The target is a cupin type-2 domain-containing protein.

Target sequence: MVKNLFSAIPAKLEQEAFNSLLEHNAVKIERIVSEGHTSPESGWYDQDLHEWVLIIQGEGHLEFEDGRIEKMKAGDHLNIPARVKHKVCWTDPNQKTIWLAVFYQD

Starting nanobody, numbered sequentially along the chain: EVQLVESGGGLVQPGGSLRLSCAASDYPISFYTNGWYRQAPGKGREFVAAIRSSGSTLYADSVKGRFTISRDNSKNTVYLQMNSLRAEDTAVYYCAARSFSRGYKEYWGQGTQVTVSS

This is the structural model for those sequences.
Amino acid sequence: MVKNLFSAIPAKLEQEAFNSLLEHNAVKIERIVSEGHTSPESGWYDQDLHEWVLIIQGEGHLEFEDGRIEKMKAGDHLNIPARVKHKVCWTDPNQKTIWLAVFYQD
Amino acid sequence: EVQLVESGGGLVQPGGSLRLSCAASDYPISFYTNGWYRQAPGKGREFVAAIRSSGSTLYADSVKGRFTISRDNSKNTVYLQMNSLRAEDTAVYYCAARSFSRGYKEYWGQGTQVTVSS
């Protein structure tokens, strides 16, 4: 059944919305929707899977443990290797930002 | 759905051994950091051991040298080999799968009782 990344988005988001699009032995694909949400002030994501992430619409900023900030807007994509600590330090509070995340392993 | 099932608990004398199993269904166990936690009566749940997707392991100081965590991806199962058991190891043991990622995922089993009695 054909599905659409722009549909079924709640009008009000207390936190980022996460929807699994595909789960398979080697890969997971997930839609993430943000609207001003950021990661907790302390702590880092330190995930076991590699993550390729794309912004479909909107804008969001990723911060890495080494202090690097990657500012991403529609059409931008980035690969985050497994165990590279990162977090979301800003997302545009004035629009829904739609991310497509592809998680994979060696 | 949470699809972690523990087994292998029981009653054992001090100095004995048990092997706990945690079988996962419909989801590759290698996608997560897998761990064992335990809770004794009247106490909080405490960390015991973990194994990451890479195979790297971590142990609580109280179990180092006595417990070994391992994983068999072909059986989608995580194990905890417990040797030289002591009375203070008595607890309900829970397996967990944790993503440590954005959109954090955390799954827990229902627990299996381990009782070490003299």

All structures and binding effects described here are predicted by computation, and none has been measured.

Round 1 makes the substitution R102Y in the binder's CDR3. The arginine forms a salt bridge with target E16 and lies against target F18, I32, Y45, V88 and W99. How does tyrosine fare in its place?

Prediction: The result is a large predicted loss, and the starting design remains the reference for comparison. The variant cannot be placed reliably on the target, so its contacts are unknown. Arginine may suit this site because it combines a long, flexible stem for hydrophobic neighbors with a charged tip, which tyrosine lacks.

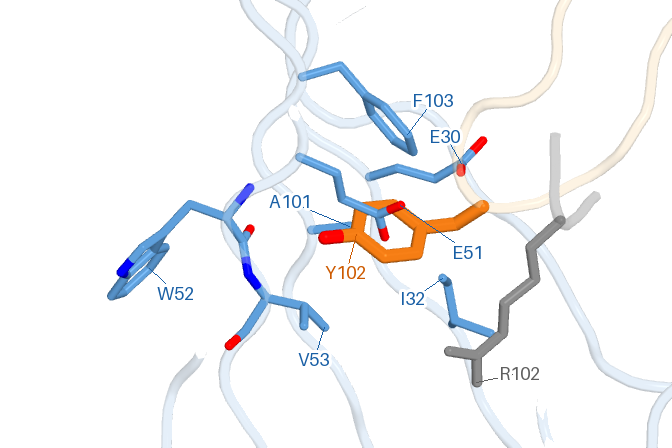
R102Y laid onto the earlier pose, with the old side chain gray, the new one orange and target residues, including I32, E51 and F103, blue. Only one of the repeated predictions is pictured each time, with dashes for its possible hydrogen bonds; the text counts only contacts that most of the models share.

Round 2 combines S99L and R102W in CDR3. Binder S99 only grazes target Q47 and D48, while R102 has its salt bridge and hydrophobic neighbors. What do leucine and tryptophan do here?

Prediction: The pair ranks far worse and is dropped. No dependable binding arrangement emerges. A broad, rigid tryptophan may be a poor substitute for arginine, but its effect cannot be separated from that of the leucine.

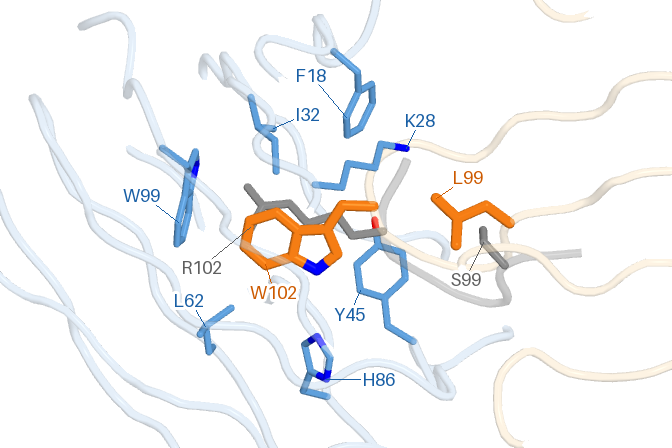
R102W and S99L, with target residues including F18, I32, Y45 and W99.

Round 3 tries S53D in CDR2. The serine rests against target D48 and hydrogen bonds to it through both backbone and side chain. What follows from making it an aspartate?

Prediction: The substitution is computed to be strongly unfavorable, so serine stays. The binder's position becomes uncertain. A likely cause is repulsion between the new carboxylate and target D48.

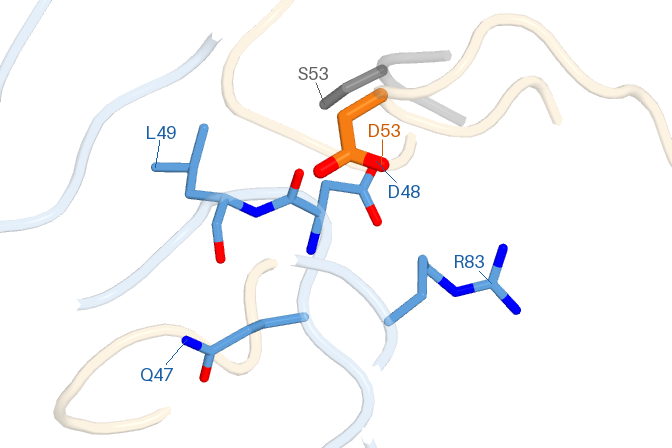
S53D laid onto the earlier pose, with target Q47, D48, L49 and R83.

Round 4 pairs S53Y with G103V. Binder S53 is hydrogen bonded to target D48, and G103 in CDR3 brushes target F18. How does enlarging both compare with the reference?

Prediction: The predicted effect is strongly negative, and neither substitution is kept. There is no trustworthy complex to inspect. Tyrosine could crowd the target's D48 loop, or valine could restrict the CDR3 backbone, and this round cannot distinguish the two.

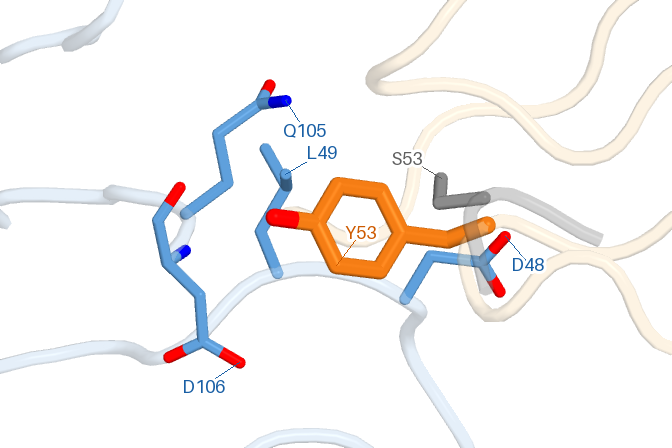
S53Y laid onto the earlier pose, with target D48, L49, Q105 and D106.

Round 5 makes S30G and Y32G in CDR1. Binder S30 hydrogen bonds to target Q105, and Y32 has only marginal contact with target D48. What happens when both become glycine?

Prediction: A large predicted loss leaves the reference unchanged. The variant finds no well-defined position on the target. Two glycines may loosen the loop as well as remove side-chain contacts, though either substitution could dominate.

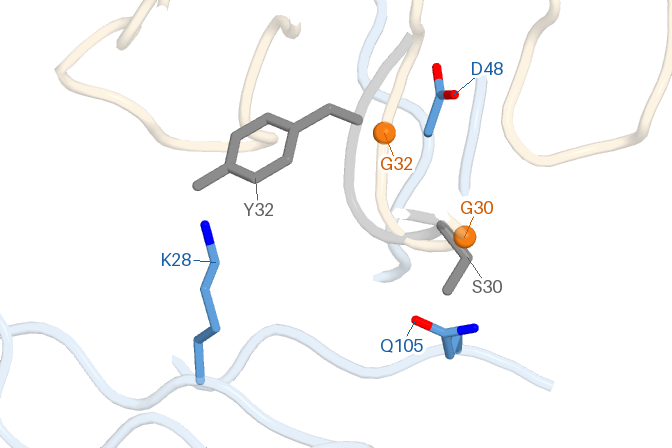
S30G and Y32G laid onto the earlier pose, with target K28, D48 and Q105.

Round 6 introduces F100E and Y104E in CDR3. Binder F100 shares a backbone-to-backbone hydrogen bond with target D46, while binder Y104 has no persistent partner on the target. What is the effect of trading both rings for acids?

Prediction: The pair ranks better and becomes the reference. E100 lies against target Q47 and hydrogen bonds to the backbone of target D48, despite the nearby like charge. E104 still makes no lasting contact. In CDR1, P28 now meets target E23 and H24, and F31 reaches target F103. Binder Y27 leaves target E23, and the side-chain hydrogen bonds of binder S30 and T33 disappear. The new bond from E100 is a plausible contributor, but this round isolates neither substitution.

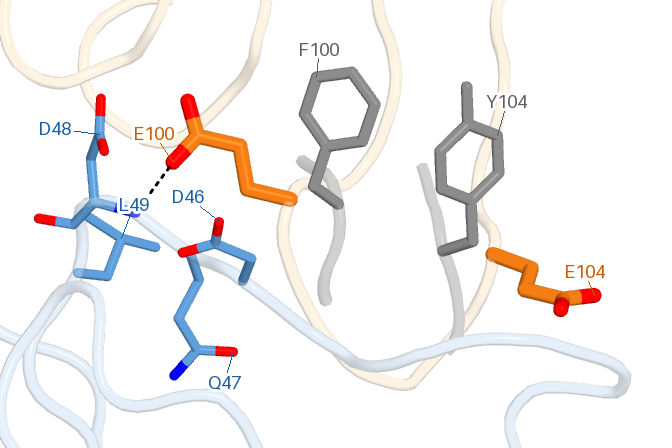
F100E and Y104E, with target D46, Q47, D48 and L49.

Round 7 tries S30T. In the new reference, binder S30 uses its backbone to hydrogen bond with target Q105. Does an added methyl group matter?

Prediction: The predicted effect is about neutral, and serine is retained. Threonine makes the same backbone bond, which probably explains the tolerance. A salt bridge between binder K105 and target E30 is lost without evident net cost.

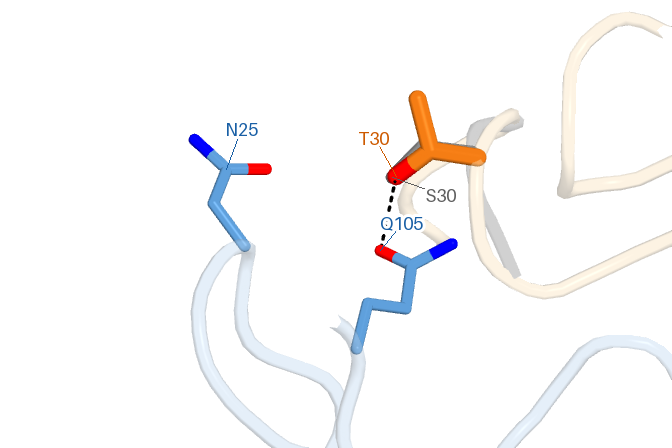
S30T, with target N25 and Q105.

Round 8 makes R102V. The arginine still pairs with target E16 and contacts target F18, I32, Y45, V88 and W99, and it now also hydrogen bonds to target S34. How does a compact hydrophobic residue compare?

Prediction: Valine ranks far worse, so R102 stays. The modelled complex is too uncertain to yield contacts. Valine presumably lacks both the reach and the polar groups that this site favors.

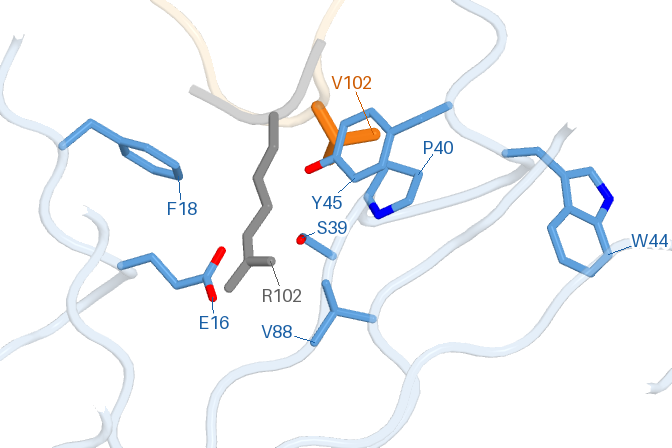
R102V laid onto the earlier pose, with target residues including E16, F18, Y45 and V88.

Round 9 tries F31M in CDR1. The phenylalanine sits among target N25, A26, V27, K28, L49, F103, Y104 and Q105. What comes of exchanging its ring for a flexible chain?

Prediction: This is a predicted gain, and M31 is carried forward. Methionine keeps target N25, A26, V27, L49 and Q105 as neighbors. New hydrogen bonds join binder S30 to the target N25 backbone and binder S101 to target K28. Binder E100 shifts from target Q47 to L49, while P28 loses target E23 and R102 loses its salt bridge to target E16. Although methionine touches less of the target, its flexibility may let the surrounding loops settle more favorably.

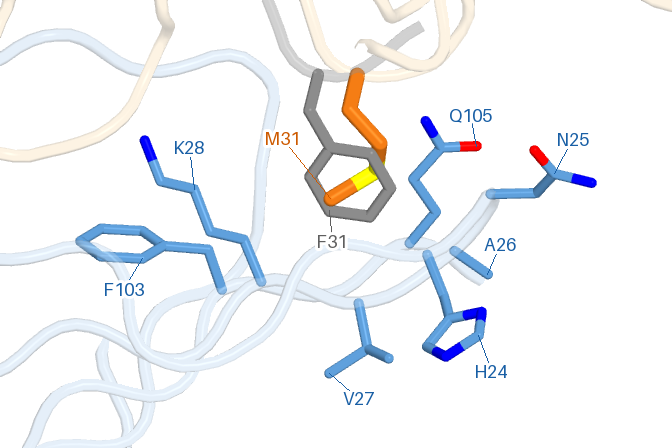
F31M, with target residues including N25, A26, V27 and Q105.

Round 10 makes P28L in CDR1, where the proline rests on target H24 and N25. How does leucine fare?

Prediction: Leucine is computed to be unfavorable, and proline stays. L28 contacts target E23 and H24, with a backbone hydrogen bond to E23. Binder M31 moves from target N25 toward K28 and F103, and target K28 exchanges its hydrogen bond with binder S101 for one with Y32. Proline's rigidity may help hold CDR1 in a more suitable shape.

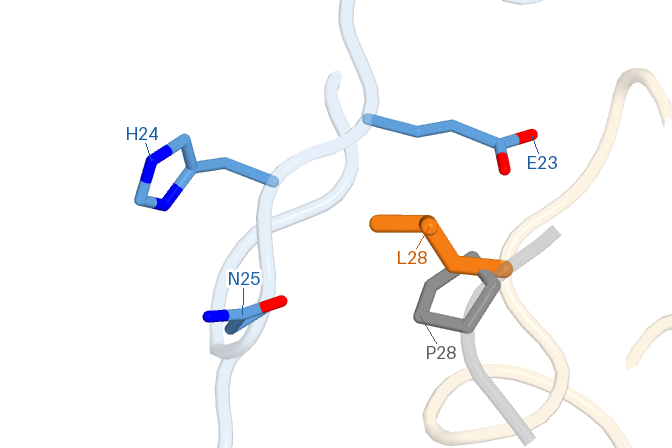
P28L, with target E23, H24 and N25.

Round 11 tries S54N in CDR2. The serine touches target D48 and hydrogen bonds to it. What does a longer polar side chain do?

Prediction: The predicted effect is negative, so the reference stands. Asparagine has no consistent contact with the target. The short hydroxyl probably meets target D48 at a distance and angle that the amide cannot reproduce.

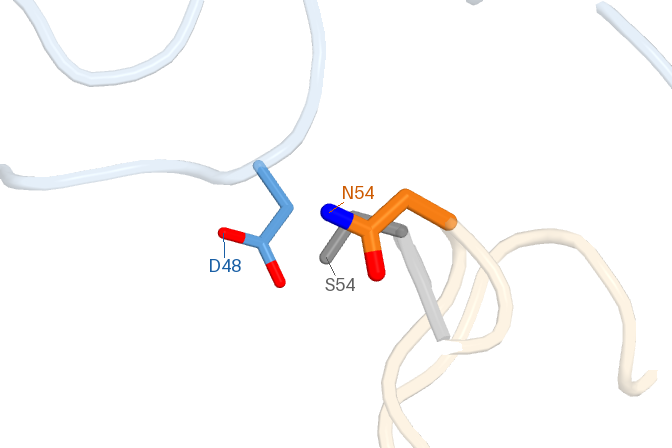
S54N, with target D48.

Round 12 makes G103H. The backbone of this CDR3 glycine hydrogen bonds to target E30. What changes when it acquires a side chain?

Prediction: The variant ranks about level with the reference and is not adopted. Histidine lies against target F18 and E30 and hydrogen bonds to E30. CDR1 contacts reshuffle, while binder S101 loses its bond to target K28 and binder E100 leaves target L49. The additions and losses may simply cancel.

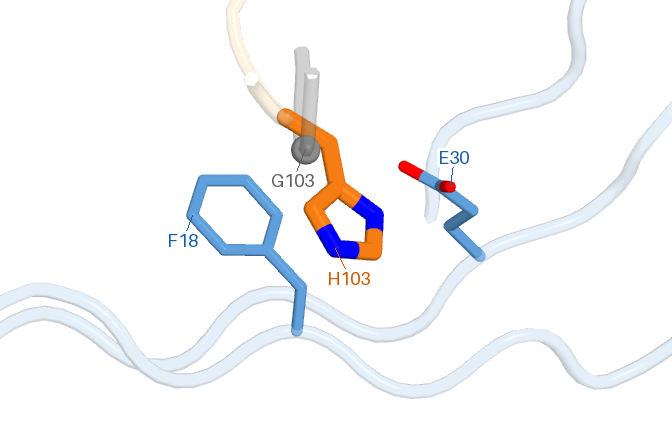
G103H, with target F18 and E30.

Round 13 tries E100F, restoring the starting residue. The glutamate touches target L49 and hydrogen bonds to the backbone of target D48, close to that residue's negative charge. How does phenylalanine compare now?

Prediction: The reversal brings a large predicted loss, and E100 is kept. The binder no longer has a credible placement. Because binder E104 is unchanged, the result points to glutamate at position 100 itself mattering in this design, perhaps because its hydrogen bond outweighs the repulsion.

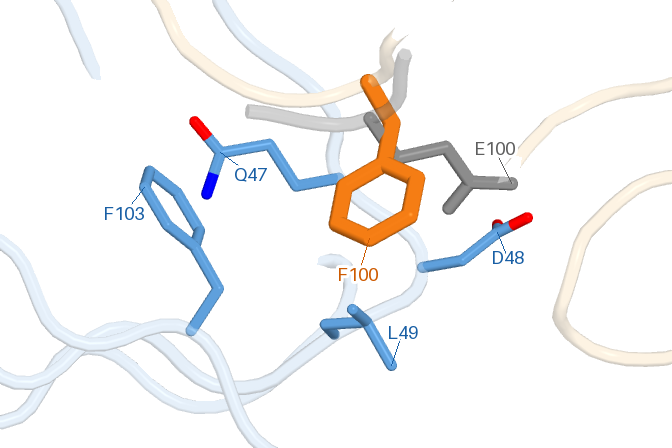
E100F, with target Q47, D48, L49 and F103.

Round 14 makes S53A. In the current reference, this CDR2 serine only skims target D48, L49 and Q105. What is the effect of removing its hydroxyl?

Prediction: Alanine is computed to be favorable and joins the reference. A53 nestles against target D48 and L49, and its backbone hydrogen bonds to D48. Binder E100 also gains close contact with D48 as binder S54 eases away, and P28 regains target E23. A small methyl side chain seems to allow a snug approach, with the backbone supplying the polar contact.

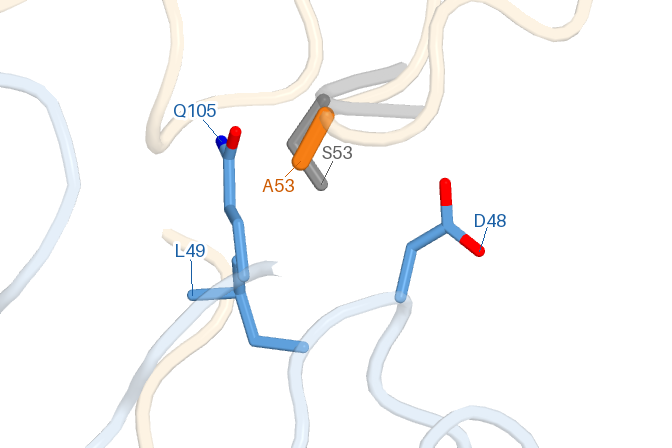
S53A, with target D48, L49 and Q105.

Round 15 tries M31Y. The methionine is surrounded by target N25, A26, V27, L49 and Q105. How does a ring bearing a hydroxyl fare here?

Prediction: Tyrosine ranks far worse, so M31 remains. Y31 keeps those neighbors, adds target K28 and Y104, and hydrogen bonds to the backbone of target A26 and V27. However, binder S30 and A53 lose their hydrogen bonds to target N25 and D48, respectively, and binder Y32 no longer leans on target E23. The bulkier residue appears to make its own contacts at the expense of others in both CDR1 and CDR2.

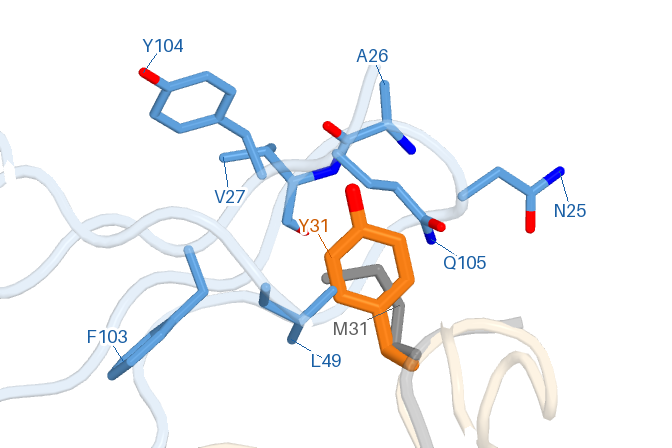
M31Y, with target residues including N25, A26, V27, L49 and Y104.

Round 16 makes R102G. The arginine now lies among target F18, I32, Y45, W99 and F103, forms a salt bridge with target E51, and hydrogen bonds through its backbone to target E30. What happens without the side chain?

Prediction: The predicted effect is strongly negative, and arginine stays. The binder adopts a different pose, in which G102 makes backbone-to-backbone hydrogen bonds with target E14 and Q15. This suggests that the side chain at 102 helps fix where the nanobody sits.

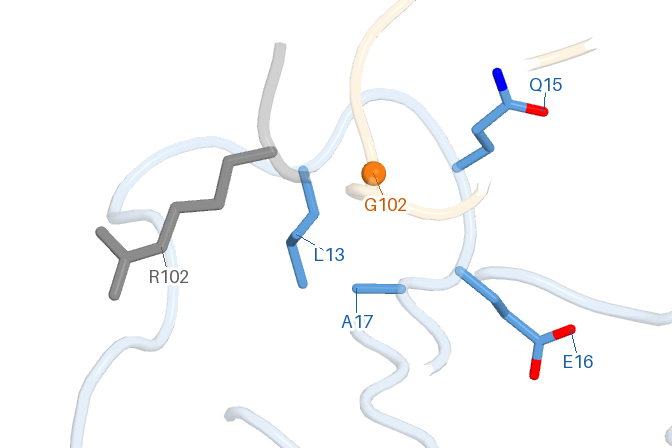
R102G, with the old binder laid onto the new pose near target L13, Q15, E16 and A17.

Round 17 combines R52L and R102H. R52 in CDR2 hydrogen bonds to the target D46 backbone, touches target D48 and sits near the like charge of target R83. R102 occupies its largely hydrophobic site, paired with target E51. How does replacing both arginines turn out?

Prediction: The pair gives a predicted loss and is not kept. L52 still touches target D48 but loses the bond to D46. H102 retains much of the site and the backbone bond to target E30, trades target W99 for H86, and hydrogen bonds to target Q47 and E51. Histidine may be a partial stand-in for arginine, with polar contacts replacing the salt bridge, but the cost cannot be assigned to either substitution alone.

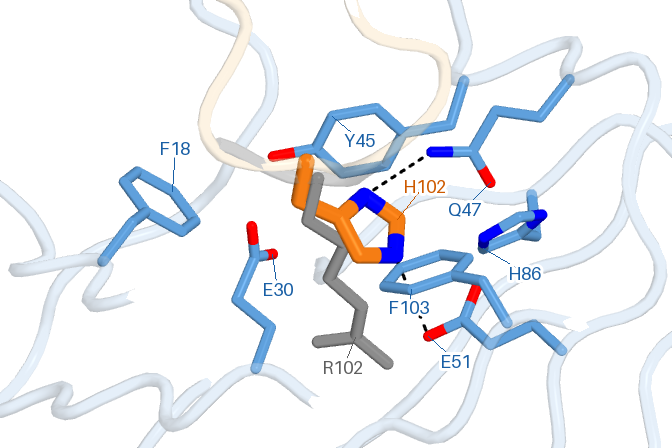
R102H, with target residues including F18, Y45, Q47, E51 and H86.

Round 18 tries E100Y. The glutamate lies against target D48 and L49 and hydrogen bonds to the D48 backbone. What does an uncharged residue that can also hydrogen bond do in its place?

Prediction: Tyrosine is computed to be strongly unfavorable, and E100 stays. Y100 makes only glancing contact with target D46, Q47 and D48. Binder R52 loses its bond to target D46, and A53 loses its close fit with target D48 and L49. Together with E100F, this suggests that an aromatic ring cannot reproduce glutamate's fit against this loop.

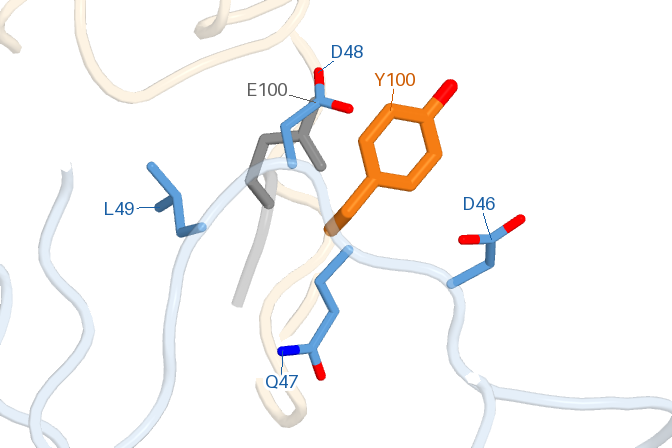
E100Y, with target D46, Q47, D48 and L49.

The best design overall is the reference from round 14, which carries F31M, S53A, F100E and Y104E. It ranks far better than the start, and its interface is predicted with confidence.

Final sequence: EVQLVESGGGLVQPGGSLRLSCAASDYPISMYTNGWYRQAPGKGREFVAAIRASGSTLYADSVKGRFTISRDNSKNTVYLQMNSLRAEDTAVYYCAARSESRGEKEYWGQGTQVTVSS

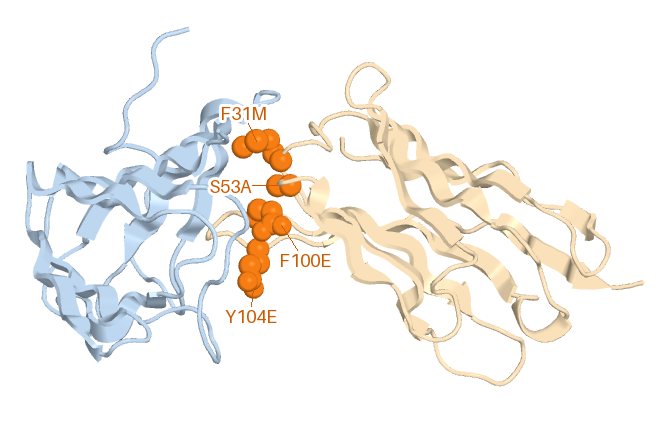
The whole final complex, with the target pale blue, the binder pale orange and the side chains that differ from the start as orange spheres.

The predictions favor a binder that engages three neighboring parts of this target. On the target's strands, they favor arginine at binder position 102, lying among target F18, I32, Y45, W99 and F103 and pairing with E51. Every variant that replaces it ranks worse, most by a wide margin. Beside it, binder S101 hydrogen bonds to target K28 and E30, and glycine suffices at 103.

At the target loop from D46 to L49, the predictions favor glutamate at binder position 100 and the small residues alanine and serine at 53 and 54, with R52 bonding to the target backbone. Aromatic rings at 100, aspartate at 53 and asparagine at 54 are disfavored. An acid near target D48 can therefore be acceptable, apparently when it has a backbone partner. Binder E104 is carried along without evidence of a contribution of its own.

Around target E23 to V27 and Q105, the predictions favor proline over leucine at binder position 28, and flexible, hydrophobic methionine at 31 over phenylalanine and especially tyrosine. Binder S30 and Y32 add hydrogen bonds. Threonine is tolerated at 30, but glycine at both 30 and 32 is disfavored. Across the interface, the predictions favor side chains that fit alongside their neighbors' contacts over larger ones that displace them.